Side-chain replacements in a nanobody designed against a metallothiol transferase

The target is a metallothiol transferase from Alphaproteobacteria, possibly a single domain of it: MAGMAVELVGIDHVAINVSDLQKSAAFYEHVFGFTILHTWTTTWMVGRGNVKLGLFYRPDAKSPPDLETVFVVKHVAFLVDGDKFAAAQDALRLSGIPFDGPEDTGIAYSVFFRDPDNIQIELTTYHAASAPS

The starting nanobody, numbered sequentially like the target, is: QVQLVETGGGLVQAGGSLRLSCAASGNTSGIGVTGWYRQAPGKQRELVAAIFSRGFKHYADSVQGRFTISRDNAKNAVYLQMNSLTPEDTAVYFCNAVTFRRGRGYTIEDYWGQGTQVTVSS

Backbone model:
């Protein structure tokens, strides 16, 4: 007989290594309106509402040489309302942030870009009415 | 490039107040986040307060309710009003500003002042 699984209410946060806390906080404020929610000595929690990132200061960290050949987290994906997906793309363009897409992933539409430490960020929507205008 | 100059430090009795000023000059467009940091002897530098481009303010727990960060965009200045000072607030206070600049892609750079000493005597 199956036992009871752990009940979750959602993802609380994602933790990422950053080379510079101030620069990453500024990037996520600029792109998503994130602000500092809490600070520890070398870790900042940033976010807006229930969407949070833990920024872990690692000034000596190095980018992996090929993400396709290592077992790491591939990207962080954020959900965007379908009626806001075109505006999100416009915001990235106005900020000068290069992105790939929009891409039809078969079940959703997505765009992909990079943070200051080359961490891949995805914006995803599941609404068919999100086709580019 | 951006230059930051802190002023307003000094010696003050416990319970007193000081107002620090961080004046930015040079290419000040694109400043997104400005923060005050402090470093006491033998301790790591810590964030004291920050003001974000959209106006949100953050304070370290140890200064919440006693310190107020503010910004005057016309003067390119950020202020830290420090009230109810205690000897534990003694440190060198530094201003940091982060710029986000559009161009071919984007560029994020941060800048630091030279610091101003705050000494709180008992």
């Amino acid at each position: 007989m199956a036992g009871m699984a752990v009940e979750l209410v959602g993802i609380d946060h994602v933790a990422i290594n950053v080379s510079d806390l101030q620069k990453s906080a500024a990037f996520y404020e600029h792109v998503f309106g994130f602000t500092i929610l809490h600070t520890w000595t070398t870790t900042w929690m940033v976010g807006r509402g229930n969407v949070k990132l833990g920024l872990f200061y690692r000034p000596d960290a190095k980018s992996p040489p090929d993400l396709e050949t290592v077992f790491v987290v591939k990207h962080v994906a954020f959900l965007v309302d379908g009626d806001k997906f075109a505006a999100a793309q416009d915001a990235l363009r106005l900020s000068g942030i290069p992105f790939d897409g929009p891409e039809d992933t078969g079940i959703a539409y997505s765009v992909f870009f990079r943070d200051p430490d080359n961490i891949q960020i995805e914006l995803t929507t599941y609404h068919a009415a999100s086709a580019p205008s | 490039q951006v230059q930051l100059v802190e002023t307003g430090g000094g010696l003050v009795q416990a319970g007193g107040s000081l107002r620090l000023s961080c004046a930015a000059s040079g290419n000040t467009s694109g400043i997104g986040v400005t923060g005050w940091y402090r470093q006491a002897p033998g301790k790591q530098r810590e964030l004291v307060a920050a003001i974000f481009s959209r106006g949100f303010k953050h304070y370290a727990d140890s200064v919440q309710g006693r310190f107020t960060i503010s910004r005057d965009n016309a003067k390119n200045a950020v202020y830290l009003q420090m009230n109810s000072l205690t000897p534990e607030d003694t440190a060198v206070y530094f201003c940091n500003a982060v710029t986000f600049r559009r161009g071919r892609g984007y560029t994020i750079e941060d800048y630091w002042g030279q610091g101003t000493q705050v000494t709180v005597s008992s």

All complexes described here are computer models, and the binding outcomes are predicted from them rather than measured.

Once S53E, F100R, G105E and I108V are introduced, the nanobody is predicted to become a far weaker binder than its parent, the starting design. In the parent's CDR3, F100 rests against target H30, S95 and I97, and I108 against target K23, F27 and P116. Charging one side chain and shortening the other may spoil this largely nonpolar contact, but the variant cannot be placed reliably, and the parent is kept.

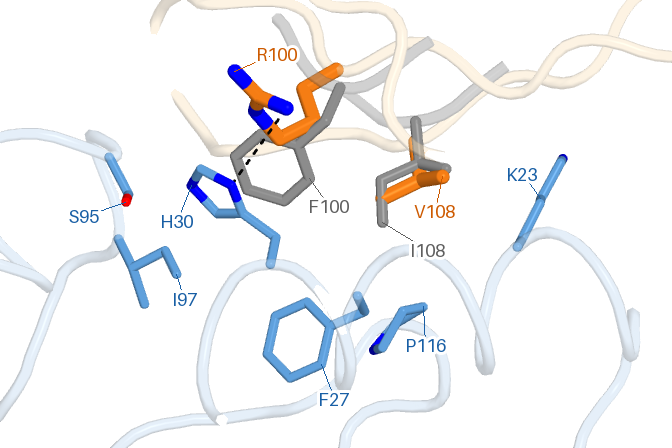
F100R and I108V near target K23, F27, H30, S95, I97 and P116, with old side chains in gray, new ones in orange and target residues in blue. Only one of the repeated predictions is pictured each time, with dashes for its possible hydrogen bonds; the text counts only contacts that most of the models share.

With S53E, F56N and G105W applied, predicted binding is greatly reduced. In CDR2, S53 hydrogen-bonds to target E29; E53 bonds to E29 through the backbone and to target H30, but brings like charges together. Binder N56 keeps the contact with target T35, W105 finds no steady partner, and F100 loses target I97. No single cause stands out, and the parent stays.

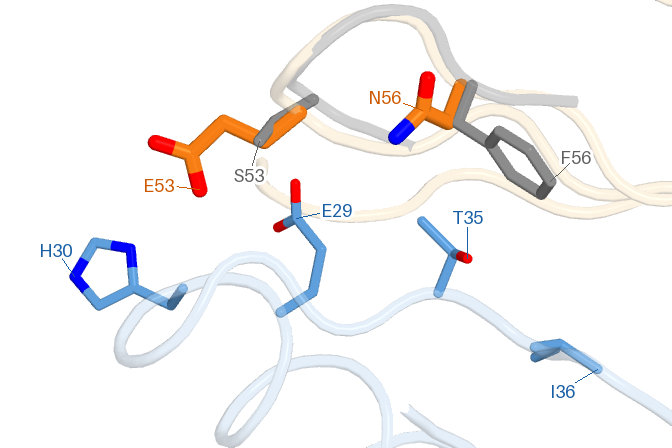
S53E and F56N beside target E29, H30, T35 and I36.

Once F52Y, F56I and Y106H are in the sequence, affinity is expected to be much lower. The parent's F52 lies against target E29, T35 and I36, F56 against T35, and Y106 against target F27, I97 and P98. With no dependable model of the new complex, the loss cannot be traced to any one of these aromatic positions. The variant is dropped.

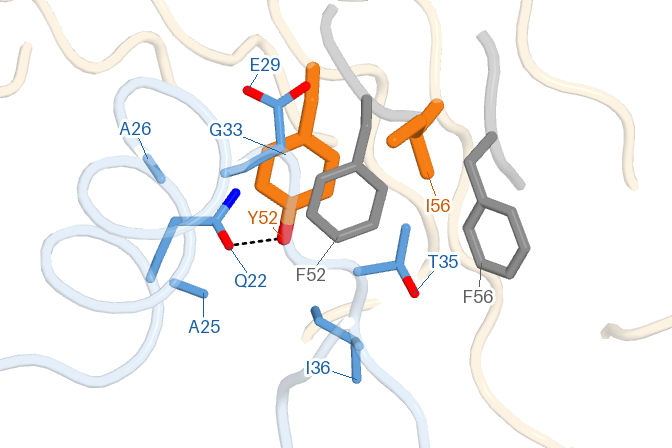
F52Y and F56I with target Q22, A25, A26, E29, G33, T35 and I36.

Introducing F52W, F56I, F100I and G105E is predicted to lower binding sharply. Binder I56 still touches target T35, but W52 no longer does, and S53 loses its hydrogen bond to target E29, suggesting that the larger ring fits poorly. Binder I100 meets target A26 and H30 but gives up S95 and I97, while E105 makes no lasting contact. The parent is retained.

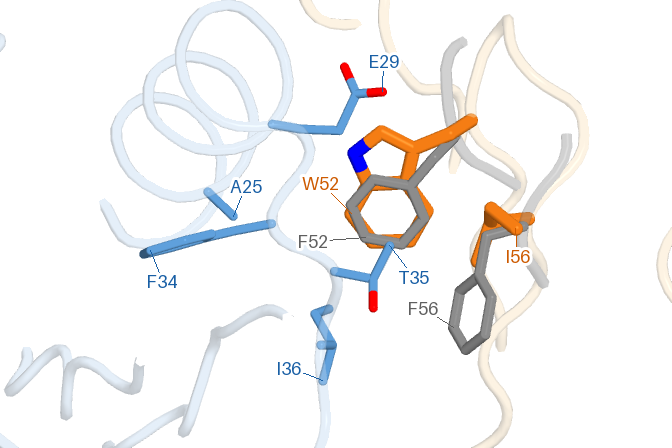
F52W and F56I with target A25, E29, F34, T35 and I36.

Once H58W alone is introduced, the nanobody becomes a far weaker binder in the prediction. H58, in CDR2, sits against the target's strand residues I36 and T39. The much larger indole may not fit there, although the variant's placement is too uncertain to show this. Histidine is kept.

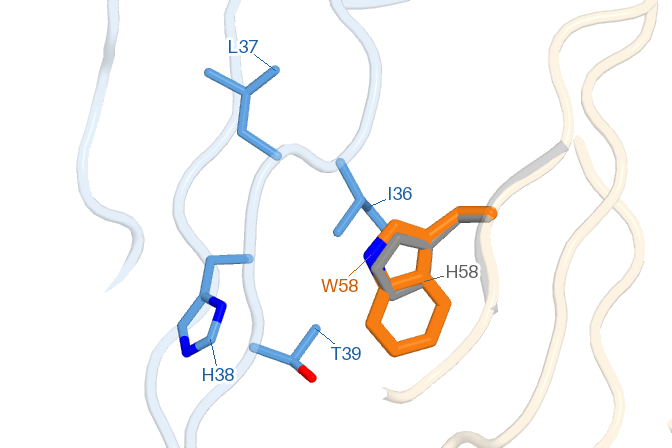
H58W near target I36, L37, H38 and T39, with the variant laid onto the parent's pose.

With G35Y, R54N and D110T applied, modeled binding is enhanced. In CDR1, G35 has no side chain to offer, whereas Y35 reaches target Q22 and W44, taking over packing from the binder's framework residue Y37. In CDR3, T110 removes a negative charge from beside target D20 and settles against target K23. These changes plausibly outweigh the loss at binder position 54, where asparagine gives up arginine's salt bridge to target E29 and its bonds to the backbone of E29 and H30. This variant becomes the parent.

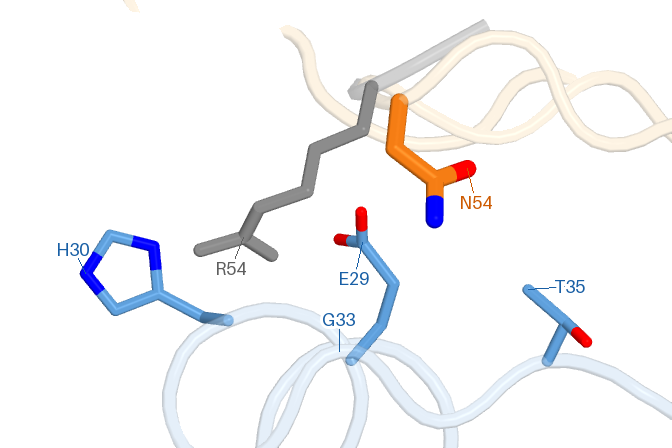
R54N beside target E29, H30, G33 and T35.

Once Y106L is in the sequence, predicted affinity is higher. The tyrosine in CDR3 touches target F27 and I97; leucine keeps I97 and forms a main-chain hydrogen bond with target G96. Elsewhere, binder Y35 gains a bond to the backbone of target Q22 and V33 regains target A26, although F100 loses target S95 and I97. The smaller hydrophobic side chain may let the nanobody seat more comfortably. L106 is carried forward.

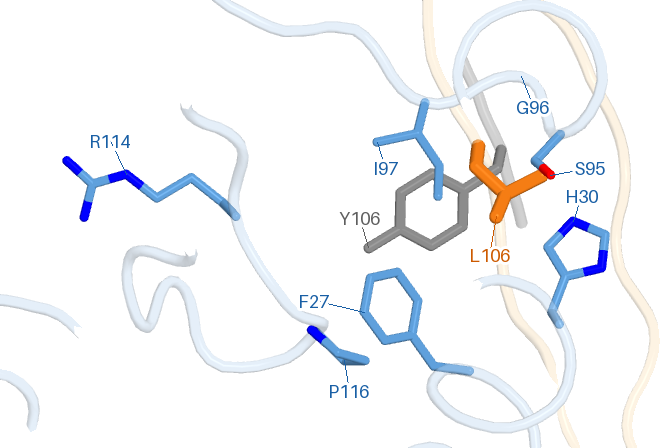
Y106L among target F27, H30, S95, G96, I97, R114 and P116.

Introducing F56Q is expected to leave binding about where it is. Glutamine lies against target T35, as phenylalanine does, and adds a hydrogen bond to it, while binder R102 loses one to the backbone of target R93. This CDR2 position apparently does not need an aromatic ring. With no clear gain, the parent is unchanged.

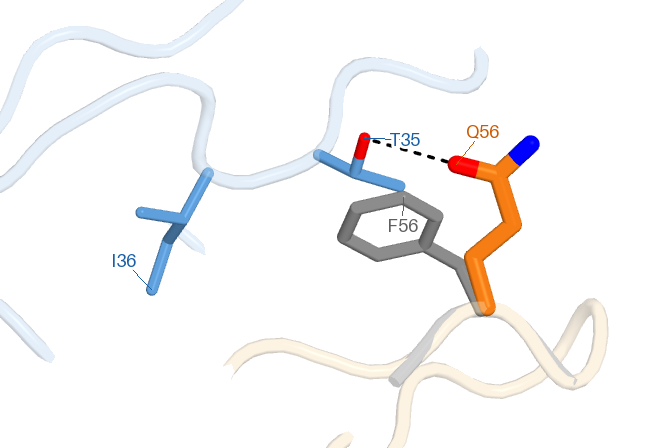
F56Q beside target T35 and I36.

Once S53E, N54R, F56Q and R101T are introduced, the nanobody is predicted to become a tighter binder. The restored R54 again forms a salt bridge with target E29 and hydrogen-bonds to the backbone of E29 and H30, at the end of a helix, where a positive charge is generally favorable. Binder E53 bonds to target H30, and the neighboring arginine may offset its repulsion from E29, although that pair also occurs in much poorer variants. Binder Q56 stays on target T35, position 101 has no steady contact before or after, and L106 loses its bond to target G96. The gain cannot be assigned to one replacement, and all four enter the new parent.

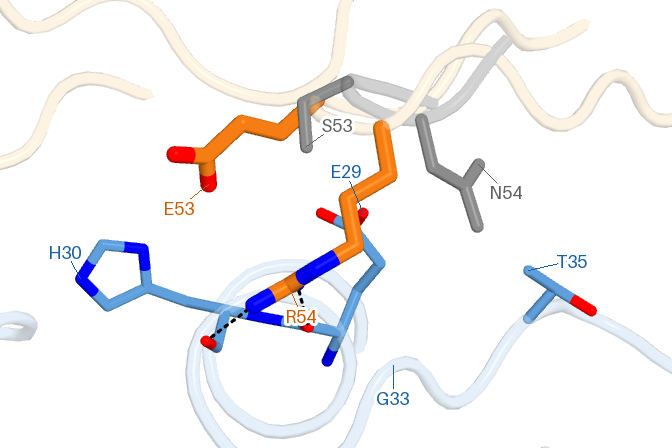
N54R and S53E beside target E29, H30, G33 and T35.

With F52I, Q56V, N96D and I108V applied, computed binding is strongly reduced. Binder I52 keeps target E29 but loses T35 and I36, and the adjacent E53 and R54 lose hydrogen bonds. Binder V108 retains target K23 but no longer reaches F27 or P116. Contacts at binder positions 56 and 96 hardly change, so lost hydrophobic coverage is a likely cause. The parent stays.

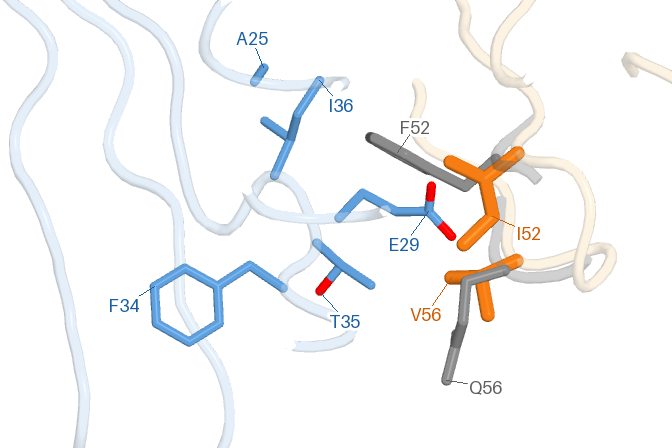
F52I and Q56V with target A25, E29, F34, T35 and I36.

Once V33K, F52L and F100G are in the sequence, affinity is predicted to be far lower. The parent's V33 touches target A26, and its F100 covers target A26, F27 and H30. Placing a charge by this helix face while removing both the F52 and F100 rings would plausibly undo the fit, but no trustworthy complex emerges to confirm it. The variant is set aside.

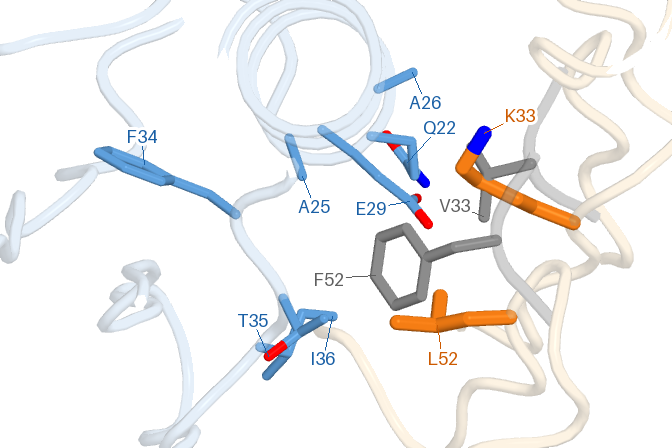
F52L and V33K with target Q22, A25, A26, E29, F34, T35 and I36.

Introducing Y35S is predicted to lower binding. The binder's tyrosine lies against target Q22 and W44 and hydrogen-bonds to the Q22 backbone, whereas serine only grazes Q22. Binder F52 also shifts from target E29 and T35 toward A25 and A26. A hydroxyl on a short side chain is evidently not enough; the ring seems to fill this space and hold CDR2 in position. Y35 is retained.

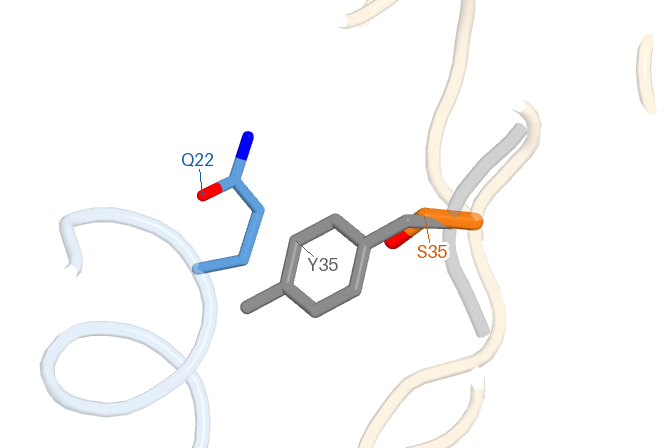
Y35S beside target Q22, with the parent laid onto the variant's pose.

Once V98G, F100Q and I108L are introduced, the nanobody is expected to become a much weaker binder. In the parent, V98 touches target Q22 and A26, and F100 and I108 continue along the same helix, both meeting target F27. The replacements delete, polarize or reshape these hydrophobic side chains. The variant has no reliable placement, so their separate effects are unknown, and the parent is kept.

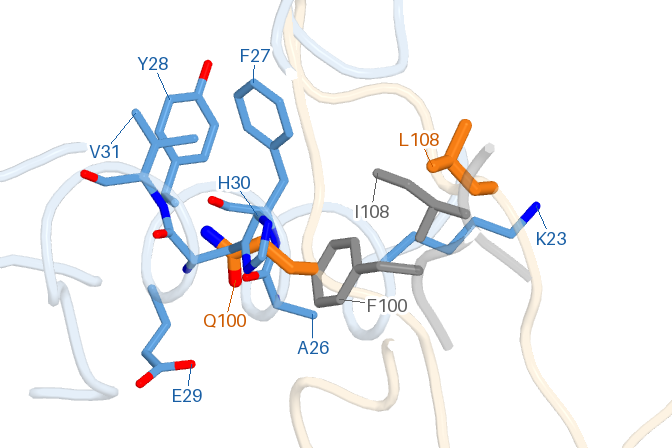
F100Q and I108L near target K23, A26, F27, Y28, E29, H30 and V31, with the variant laid onto the parent's pose.

With Y35W, F100I and R102Y applied, predicted binding is reduced. Binder W35 extends its contacts to target A25 and I36 but lacks the hydrogen bond to the Q22 backbone. Binder I100 loses target F27, which L106 picks up, and Y102 stays by target G96 without arginine's bond to the backbone of target L94. The added bulk apparently does not repay these losses, and the parent stands.

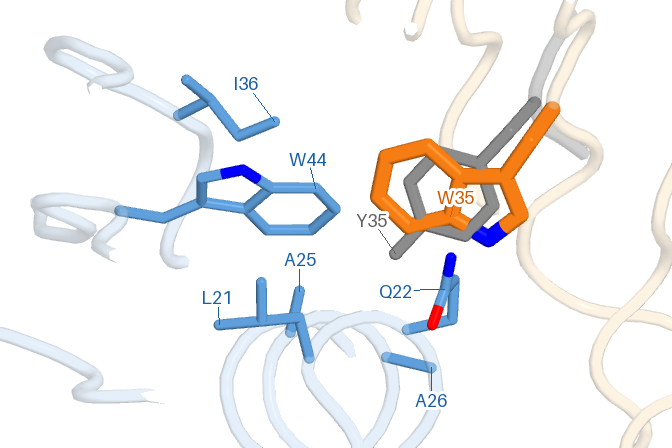
Y35W among target L21, Q22, A25, A26, I36 and W44.

Once Y35G, R102P and E109D are in the sequence, modeled affinity is lower. Glycine gives up the tyrosine's hold on target Q22 and W44, binder F52 shifts as it does with Y35S, and R54 loses its salt bridge to target E29. Binder P102 cannot donate a hydrogen bond to target L94, while position 109 has little contact either way. The recurring shift supports a positioning role for Y35, and the variant is not adopted.

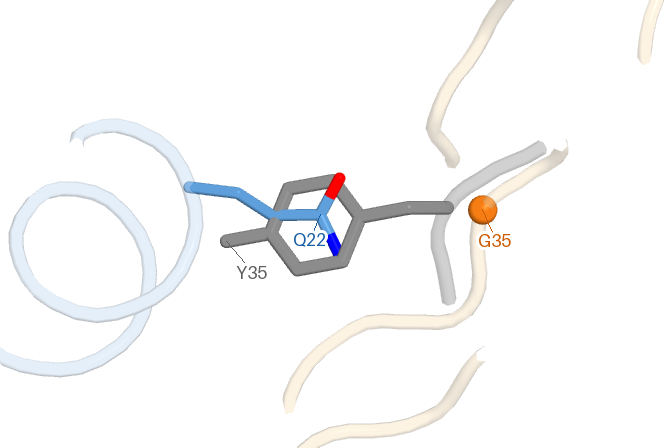
Y35G beside target Q22, with the parent laid onto the variant's pose.

Introducing Y35G, R54S, R102T and L106Y is predicted to lower binding greatly. Binder G35 has no steady contact, S54 keeps only a backbone bond to target E29, and T102 touches target S95 in place of bonding to L94. Binder Y106 adds target F27, but reverses a previously favorable replacement, and I108 loses target P116. These losses probably accumulate, and the parent is retained.

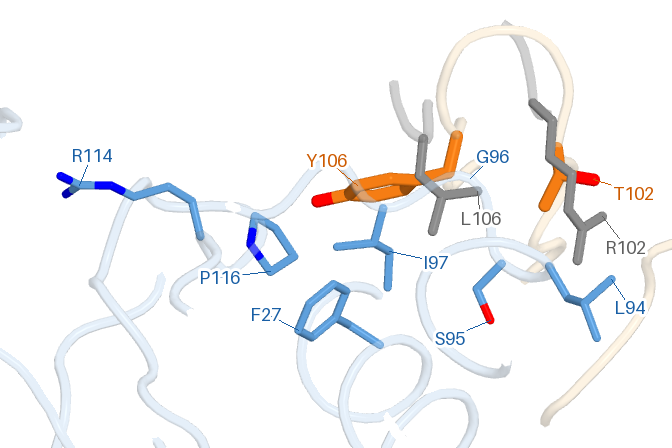
L106Y and R102T with target F27, L94, S95, G96, I97, R114 and P116.

The best design overall carries G35Y, S53E, F56Q, R101T, Y106L and D110T, with R54 restored. It is predicted to bind far better than the starting nanobody, through a confidently modeled interface, and its sequence is: QVQLVETGGGLVQAGGSLRLSCAASGNTSGIGVTYWYRQAPGKQRELVAAIFERGQKHYADSVQGRFTISRDNAKNAVYLQMNSLTPEDTAVYFCNAVTFTRGRGLTIETYWGQGTQVTVSS

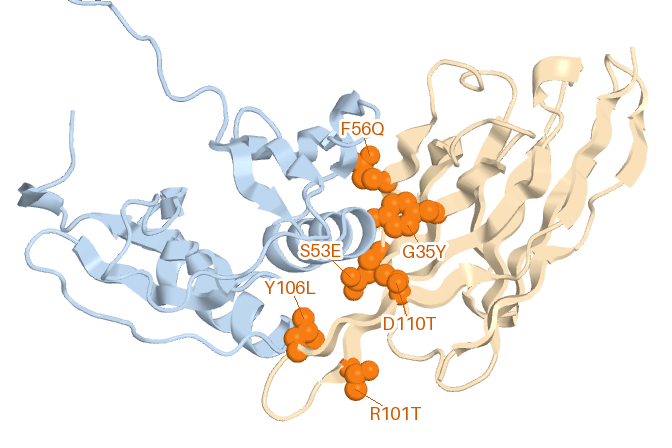
The final complex, with the target in pale blue, the binder in pale orange and side chains that differ from the start as orange spheres.

The predictions favor a binder that covers the target helix from Q22 to H30 with closely fitted, mostly hydrophobic side chains. On the binder, that means tyrosine at 35 against target Q22 and W44, valines at 33 and 98 by target A26, and F100 and I108 around target F27. Binder F52 spans the helix and the adjacent strand, where H58 meets target I36, and leucine is preferred to tyrosine at 106, beside target I97. The favored polar contacts are R54 with target E29 and the helix end, R102 with the backbone of target L94, and a neutral T110 by target K23. Binder position 56 accepts phenylalanine or glutamine, while E53 appears in both better and poorer variants.

The predictions argue against a small residue at binder position 35 and tryptophan at 58. Every variant that alters F52, F100, R102 or I108 also fares worse, so these are best left in place, although each is changed only alongside other residues and its individual importance remains an inference.